Antibody mutations against a Planctomycetota HPr domain-containing protein

The starting design is an antibody Fv that sits against helical parts of its target, an HPr domain-containing protein from Planctomycetota. All structures and outcomes here are computed, and none rests on a binding measurement.

Target sequence: MAGSEPKVTRTVVVNNCEGVHARAATLIAELVRRFDSRVKLANHSDRVEGTDVLQILSLGAAQGEELVIEATGHDAEKVLEALARLFADSFAEN

Starting design: VH: QVQLVESGGGLIQPGGSLRLSCAASGFTFSSYHMSWVRQAPGKGLEWVSVILTPGNTYYADSVKGRFTISRDNSKNTLYLQMNSLRAEDTAVYYCARLGKKGYTFEYWGQGTLVTVSS VL: QSALTQPPSASGSPGQSVTISCTGTSSDIGGFDSVSWYQQHPGKAPKLMIYEVSKRPSGVPDRFSGSKSGNTASLTVSGLQAEDEADYYCSSFDSTNVRFVFGGGTKLTVL

Modelled complex:
Amino acid sequence: MAGSEPKVTRTVVVNNCEGVHARAATLIAELVRRFDSRVKLANHSDRVEGTDVLQILSLGAAQGEELVIEATGHDAEKVLEALARLFADSFAEN
Amino acid sequence: QVQLVESGGGLIQPGGSLRLSCAASGFTFSSYHMSWVRQAPGKGLEWVSVILTPGNTYYADSVKGRFTISRDNSKNTLYLQMNSLRAEDTAVYYCARLGKKGYTFEYWGQGTLVTVSS
Amino acid sequence: QSALTQPPSASGSPGQSVTISCTGTSSDIGGFDSVSWYQQHPGKAPKLMIYEVSKRPSGVPDRFSGSKSGNTASLTVSGLQAEDEADYYCSSFDSTNVRFVFGGGTKLTVL
């Protein structure tokens, strides 16, 4: 529906031992750019734009921390599923 | 209207220290990443440092360990503490506000000159 | 040395078009769309002319346009006017190293 786009949320866990550092933040931002939905990532204190590498880095998300991913748009569920897989795969790191 | 006014530049000997300030007005200061960019006389622009809204900082390799960027959101002021100054640090230092996406230098101050010479 | 390569000078006559190149790497220009262009007149602070590769801020005339292909960004100034004579810098965000990089600058002369 053009007048009301759903807001969908999902909690993910940072599994990689280095946390959300420069490479991980870049992968998140690049993934989000492939979709039309607006995506935000949030921790206890901050809510940042999912396309802004500097903002993502500022979350300081370490191994074991939870982030809430929020998406609004027609492909919101698809981008959340893609992001959930990215986090679950530890940003394709060993 | 966005205004950024730098101050604190001057003449200093090598090895000295200097603190620059940038007074910001016309926008919600705490909502924007802020940066210092410098320009040596007759030369190009060189990024120096950035401070993000949560307080995280990043530095160019040429100044890492010697310069400290900071901000006081209650005073709408950005700072640059410069220690162990070298002749190659001689430049006009610009305060810049990053755009909302965090990777453009959207507004610039007039600059303040730092000269490092014996 | 700058991290991005620009020609040191460019020139054109009034009414002509000039294109200034800016070449980087896959970690900056070749990455996501972070390229911006700045105009600097002598003794003045830089002014943002183009952001996100091709977007113009309010107040910048549409005769300024930007693009990129691979690791090279371009600024095109069409309908050259005397006031376009200035130094032009490209910038990009290097997401791999979390740093901003600038080109060495191009002095544009209007003949």
């Amino acid at each position: 529906m053009a007048g009301s786009e759903p807001k969908v949320t999902r909690t993910v866990v940072v599994n990689n031992c280095e946390g959300v550092h420069a490479r991980a933040a870049t992968l998140i931002a690049e993934l989000v750019r492939r979709f039309d939905s607006r995506v935000k990532l949030a921790n206890h204190s901050d809510r940042v734009e999912g396309t802004d590498v500097l903002q993502i880095l500022s979350l300081g998300a370490a191994q074991g921390e939870e982030l809430v991913i929020e998406a609004t748009g027609h492909d919101a569920e698809k981008v959340l599923e893609a992001l959930a897989r990215l986090f679950a795969d530890s940003f394709a790191e060993n | 209207q966005v205004q950024l006014v730098e101050s604190g530049g001057g003449l200093i000997q090598p090895g000295g220290s200097l603190r620059l300030s940038c007074a910001a007005s016309g926008f919600t200061f705490s909502s924007y990443h802020m940066s210092w960019v410098r320009q040596a006389p007759g030369k190009g622009l060189e990024w120096v440092s950035v401070i993000l809204t949560p307080g995280n900082t990043y530095y160019a390799d040429s100044v890492k360990g010697r310069f400290t960027i900071s901000r006081d959101n209650s005073k709408n002021t950005l700072y640059l503490q410069m220690n162990s100054l070298r002749a190659e640090d001689t430049a006009v230092y610009y305060c810049a506000r990053l755009g909302k996406k965090g990777y453009t230098f959207e507004y610039w101050g007039q600059g303040t000159l730092v000269t490092v010479s014996s | 040395q700058s991290a991005l390569t620009q020609p040191p000078s460019a020139s054109g006559s009034p009414g002509q078009s000039v294109t200034i190149s800016c070449t980087g790497t896959s970690s900056d220009i070749g990455g996501f769309d972070s390229v911006s262009w700045y105009q600097q007149h002598p003794g003045k602070a830089p002014k943002l002319m183009i952001y996100e590769v091709s977007k113009r801020p309010s107040g910048v005339p549409d005769r300024f346009s930007g693009s990129k292909s691979g690791n090279t960004a371009s600024l095109t100034v069409s309908g050259l006017q005397a006031e376009d004579e200035a130094d032009y810098y490209c910038s990009s965000f290097d997401s791999t190293n979390v740093r901003f990089v600038f080109g060495g600058g191009t002095k544009l002369t209007v003949l």

Numbering runs sequentially along each chain, and residues marked heavy or light belong to the antibody. Target Leu54 is surrounded by heavy His33, heavy Leu52, light Phe93 and light Phe100, while light Phe32 and light Phe93 touch target Val53. Heavy Pro54 rests against target Ser58, and light Val98 against target Ala22. Backbone hydrogen bonds join heavy Lys100 to target Gln55 and light Ser95 to target Thr26. Each design is made from and compared with the reference, the best design so far.

1. What happens on changing light phenylalanine 32 to leucine, in CDR-L1? Prediction: The modelled interaction gets stronger. The phenylalanine lies against target Val53, whereas the leucine meets Ala29 and Glu30 on another helix. A smaller, flexible hydrophobic side chain may fit that surface better. This design becomes the reference.

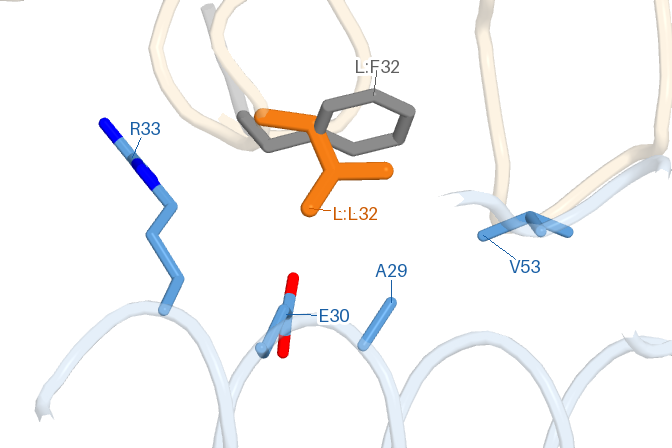
Light phenylalanine 32 to leucine near target Ala29, Glu30, Arg33 and Val53, with the old side chain gray, the new one orange and the target blue. Throughout, dashed lines are the polar contacts of just the one model drawn; the description keeps to bonds found in a majority of the models.

2. How does heavy leucine 52 to tyrosine (CDR-H2) fare together with light serine 95 to glycine (CDR-L3)? Prediction: The design scores far below the reference. Heavy Leu52 grazes target Leu54, Leu57 and Ser58, and light Ser95 hydrogen-bonds to target Thr26. The mutant cannot be placed reliably on the target. Added bulk or the missing hydroxyl could each be responsible, and both mutations are dropped.

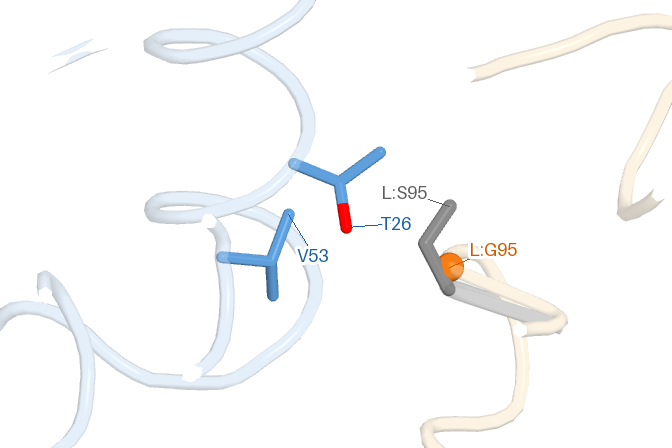
Light serine 95 to glycine, laid onto the earlier pose, with target Thr26 and Val53.

3. What does light valine 98 to glutamine do in CDR-L3? Prediction: Predicted affinity decreases sharply. In the reference, the valine nestles against target Leu57; with glutamine, no dependable binding arrangement emerges. A longer, polar side chain probably suits this hydrophobic neighbour poorly, and valine stays.

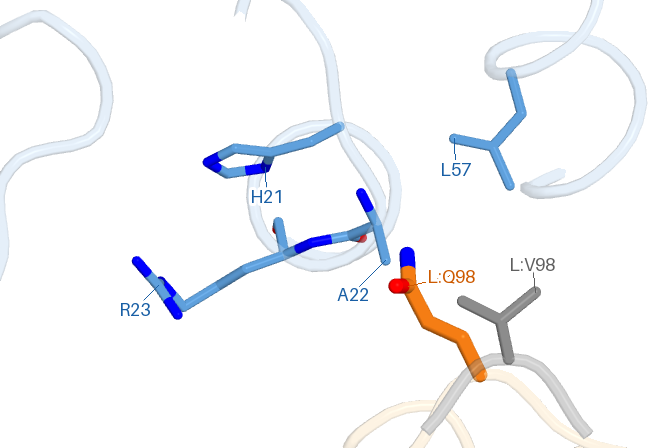
Light valine 98 to glutamine, laid onto the earlier pose, with target His21, Ala22, Arg23 and Leu57.

4. Does light threonine 96 to serine, also in CDR-L3, make a difference? Prediction: The modelled interaction is about the same. Neither residue keeps a consistent contact with the target, which may be why removing a methyl group matters so little. The reference keeps threonine.

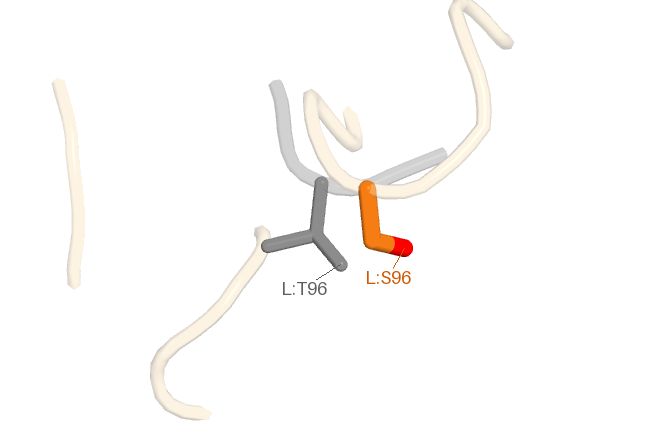
Light threonine 96 to serine, with no target residue close enough to be drawn.

5. What about heavy tyrosine 58 to histidine, in CDR-H2? Prediction: It comes out behind in the prediction. The tyrosine leans on target Leu57, and the histidine design has an uncertain placement. The smaller, more polar ring may cover the leucine less well, so the mutation is not kept.

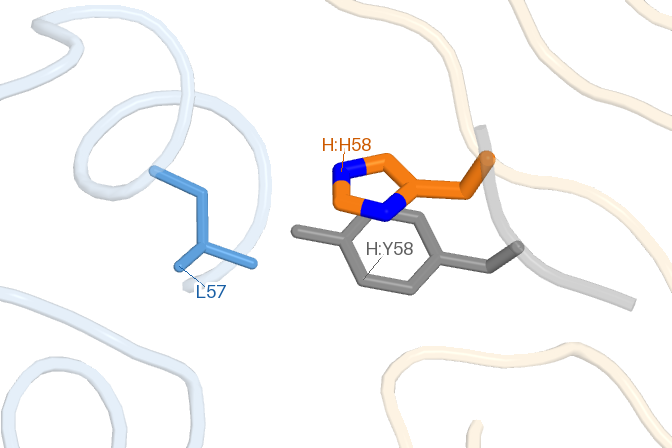
Heavy tyrosine 58 to histidine beside target Leu57.

6. What follows from pairing heavy leucine 52 to valine with light leucine 32 to alanine? Prediction: The modelled interaction gets much weaker. Heavy Leu52 lightly touches target Leu54, Leu57 and Ser58, while light Leu32 covers target Ala29 and Glu30. With both shortened, the antibody finds no trustworthy position. Lost hydrophobic reach is a plausible cause, though it cannot be assigned to either site. Both leucines remain.

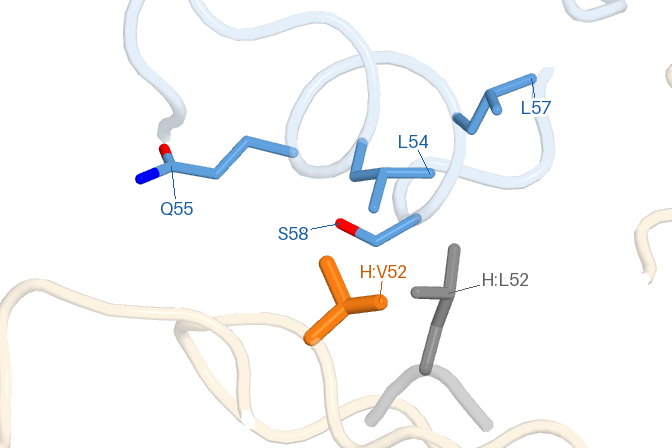
Heavy leucine 52 to valine with target Leu54, Gln55, Leu57 and Ser58.

7. How does the design respond to heavy proline 54 to asparagine, in CDR-H2? Prediction: Predicted affinity increases greatly. Proline only rests against target Ser58; asparagine keeps that contact and adds a hydrogen bond to the serine's backbone. Heavy Leu52 also settles onto target Leu57 and Ser58, and light Ser95 onto target Val53. The amide, which can donate hydrogen bonds as proline cannot, seems to help seat the interface. This is the new reference.

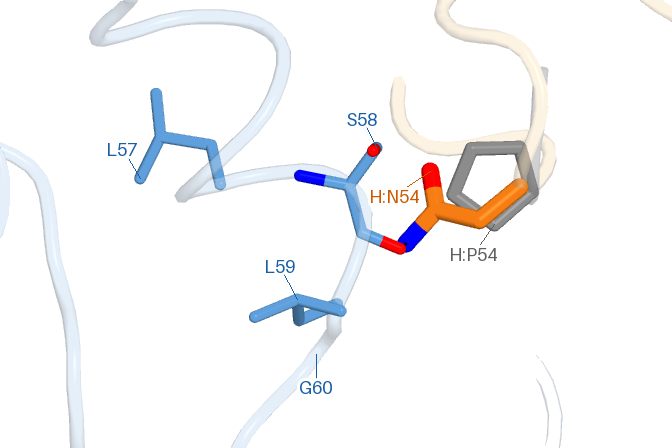
Heavy proline 54 to asparagine with target Leu57, Ser58, Leu59 and Gly60.

8. What is the effect of light serine 95 to methionine? Prediction: The design falls far behind in the prediction. Serine touches target Thr26 and Val53 and hydrogen-bonds to Thr26. Methionine has a backbone hydrogen bond to Thr26 and reaches Glu30, but leaves Val53. Heavy Asn54 and heavy Tyr58 gain contacts with target Leu57, yet heavy Tyr103 loses target Val53 and light Leu32 loses target Glu30. The site appears to prefer a small hydroxyl side chain, and serine stays.

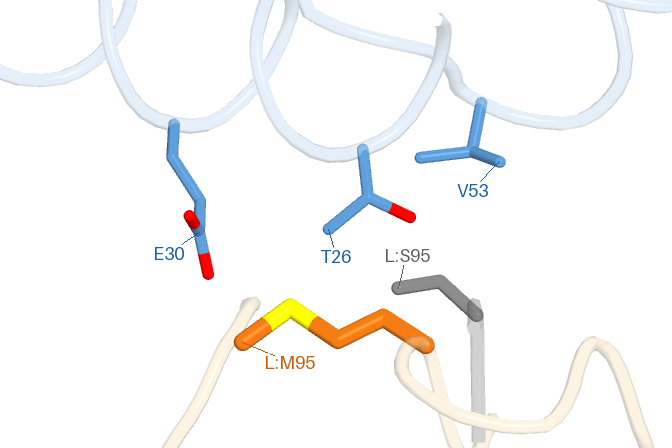
Light serine 95 to methionine with target Thr26, Glu30 and Val53.

9. How do light aspartate 33 to glutamate (CDR-L1) and light phenylalanine 93 to tryptophan (CDR-L3) work together? Prediction: They score well below the reference. Glutamate preserves the salt bridge to target Arg33, and tryptophan still contacts target Val53 and Leu54. However, light Ser95 loses its hydrogen bond to target Thr26, and both it and heavy Tyr103 part from target Val53. Either larger residue may displace its neighbours, and neither is kept.

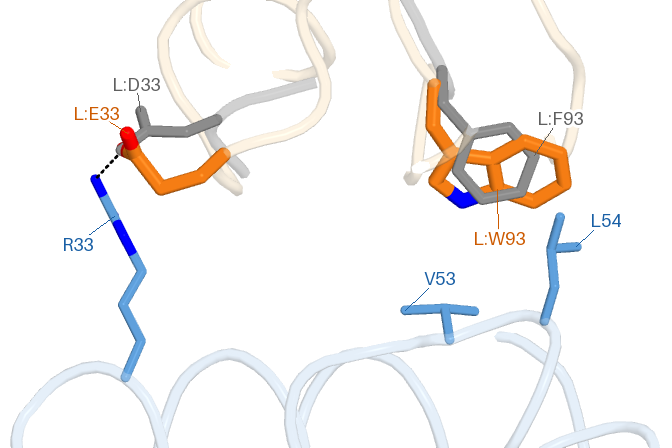
Light phenylalanine 93 to tryptophan and light aspartate 33 to glutamate, with target Arg33, Val53 and Leu54.

10. What comes of light phenylalanine 100 to proline, in CDR-L3? Prediction: A large decrease in predicted affinity. The phenylalanine ring sits against target Leu54, and the proline design yields no reliable pose. Proline removes aromatic surface and constrains the backbone, either of which could matter. Phenylalanine is retained.

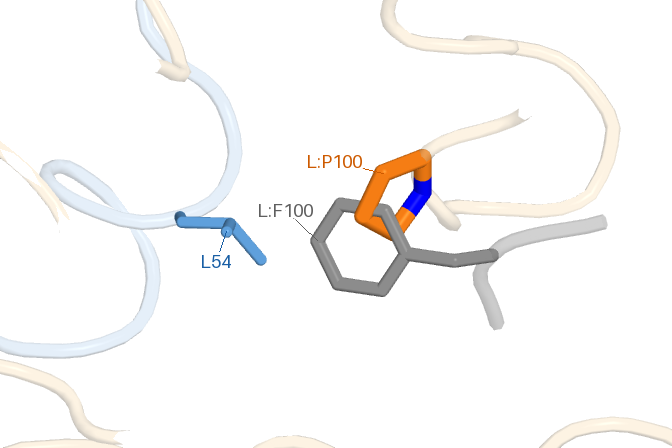
Light phenylalanine 100 to proline beside target Leu54.

11. Where does light serine 95 to valine leave the design? Prediction: It scores far below the reference. Valine still touches target Thr26, but the serine's hydrogen bond and its contact with target Val53 are gone. Light Val98 also comes away from target Leu57. Even a modest nonpolar side chain seems a poor substitute for the hydroxyl, and the reference stands.

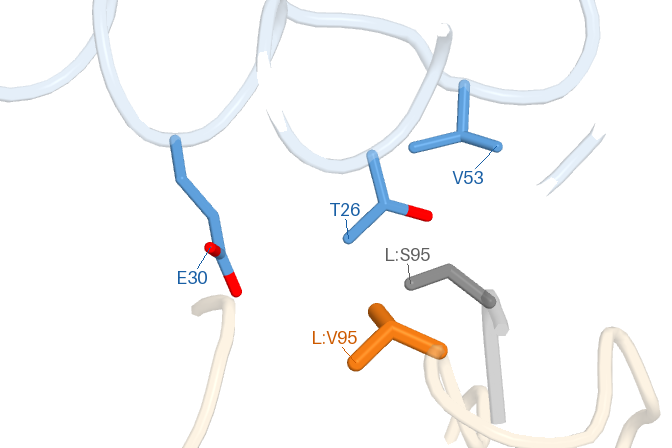
Light serine 95 to valine with target Thr26, Glu30 and Val53.

12. What if light aspartate 33 to glutamine accompanies light serine 95 to tyrosine? Prediction: The modelled interaction gets far weaker. Neutral glutamine gives up the salt bridge to target Arg33, and tyrosine touches target Thr26 without the hydrogen bond. The antibody shifts, separating heavy Tyr103 from target Leu54, light Leu32 from target Ala29, and light Val98 from target Leu57. Lost charge and extra bulk may both contribute, and the pair is discarded.

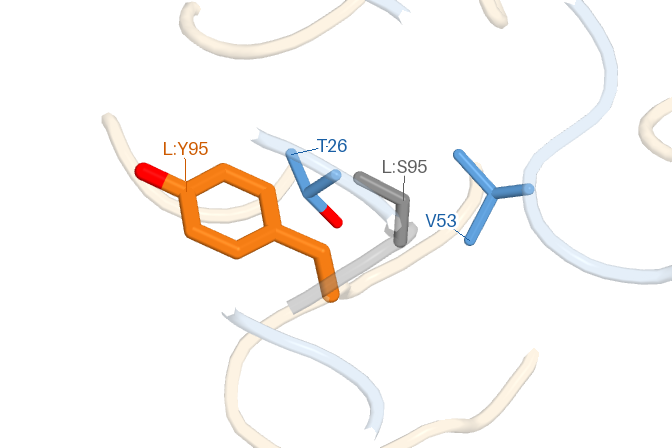
Light serine 95 to tyrosine with target Thr26 and Val53.

13. How does heavy asparagine 54 to aspartate compare? Prediction: Predicted affinity decreases steeply. Aspartate stays against target Ser58 but loses the hydrogen bond to its backbone. The two side chains are nearly the same shape, which suggests that the site needs the amide as a donor, dislikes negative charge, or both. Asparagine stays.

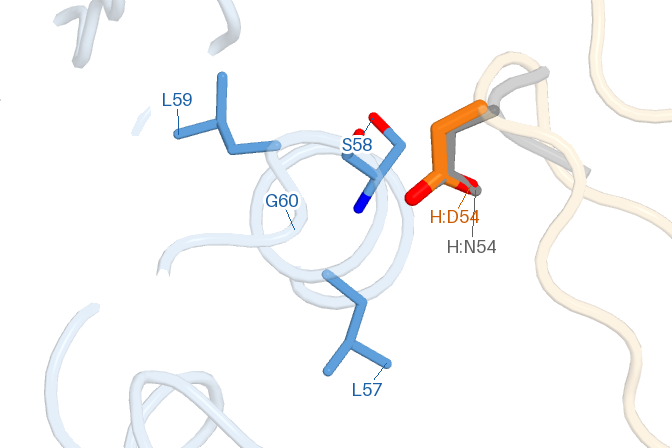
Heavy asparagine 54 to aspartate with target Leu57, Ser58, Leu59 and Gly60.

14. What results from light leucine 32 to isoleucine plus light valine 98 to arginine? Prediction: The pair comes out far behind in the prediction. The antibody adopts a different pose, with isoleucine at target Ala22 instead of Ala29 and Glu30. Arginine replaces the valine's hydrophobic contact with target Leu57 by a hydrogen bond to its backbone. Altered branching or the long charged side chain may unsettle the earlier fit, and neither is carried forward.

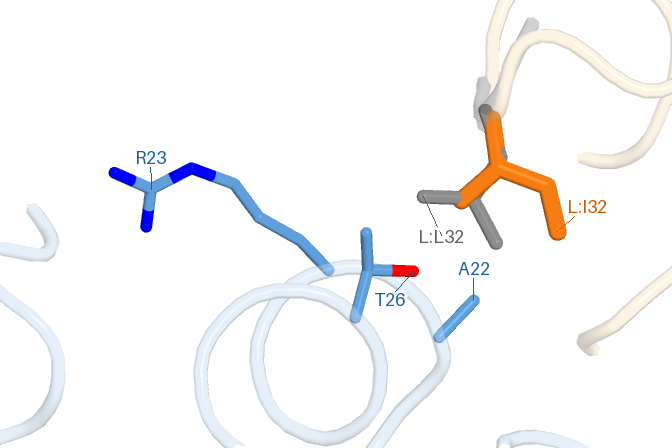
Light leucine 32 to isoleucine, with the old binder laid onto the new pose, near target Ala22, Arg23 and Thr26.

15. How does heavy asparagine 56 to glycine (CDR-H2) combine with light threonine 96 to tyrosine? Prediction: The design scores above the reference. Heavy Asn56 only brushes target Leu57, and glycine makes no lasting contact. Light Thr96 skims target Ala22 and Thr26, whereas tyrosine lies along Arg23 and Thr26 and hydrogen-bonds to Glu30. Light Ser95 gains a backbone hydrogen bond to target Thr26. The ring's longer reach is a plausible explanation, but neither mutation is tested alone. Both are kept.

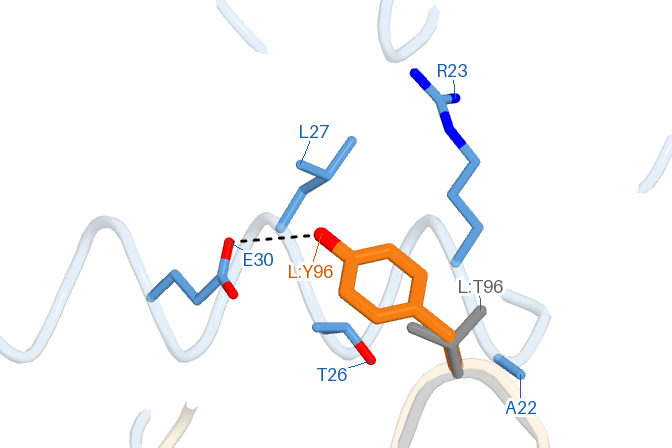
Light threonine 96 to tyrosine with target Ala22, Arg23, Thr26, Leu27 and Glu30.

Design 15 is the best overall, carrying light Leu32, light Tyr96, heavy Asn54 and heavy Gly56. Its predicted affinity is far above that of the starting design, and its interface is modelled with confidence.

Final design: VH: QVQLVESGGGLIQPGGSLRLSCAASGFTFSSYHMSWVRQAPGKGLEWVSVILTNGGTYYADSVKGRFTISRDNSKNTLYLQMNSLRAEDTAVYYCARLGKKGYTFEYWGQGTLVTVSS VL: QSALTQPPSASGSPGQSVTISCTGTSSDIGGLDSVSWYQQHPGKAPKLMIYEVSKRPSGVPDRFSGSKSGNTASLTVSGLQAEDEADYYCSSFDSYNVRFVFGGGTKLTVL

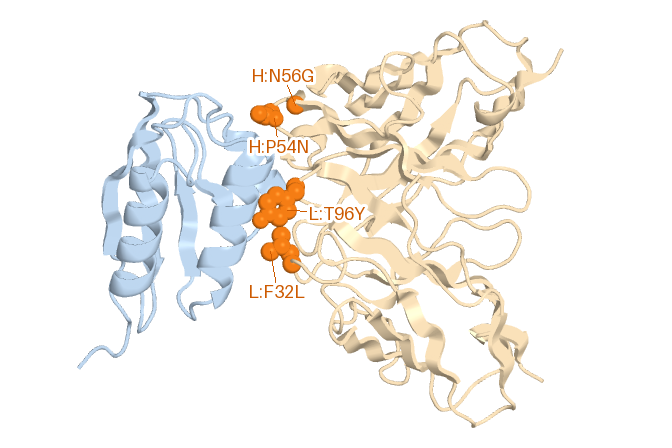
The whole final complex, with the target pale blue, the binder pale orange and side chains that differ from the start as orange spheres.

What does this target want from a binder? The predictions favor hydrophobic and aromatic cover for target Val53, Leu54 and Leu57, supplied in the final design by heavy His33, Leu52 and Tyr103 and light Phe93 and Val98. Heavy Tyr103 also hydrogen-bonds to the backbone of target Thr51 and Val53. Around this core, they favor an amide at heavy 54 for the backbone of target Ser58, serine at light 95 for target Thr26, and leucine at light 32 for target Ala29 and Glu30. The best design also has an acid at light 33 facing target Arg33, and tyrosine at light 96 reaching target Glu30, alongside glycine at heavy 56. Light Lys68 in the framework puts a like charge near target Arg33, with an untested effect.

The predictions argue against aspartate at heavy 54, larger nonpolar residues at light 95, long polar ones at light 98, histidine at heavy 58 and proline at light 100. Resizing heavy Leu52 or light Phe93 also deserves caution, though those changes appear only alongside other mutations.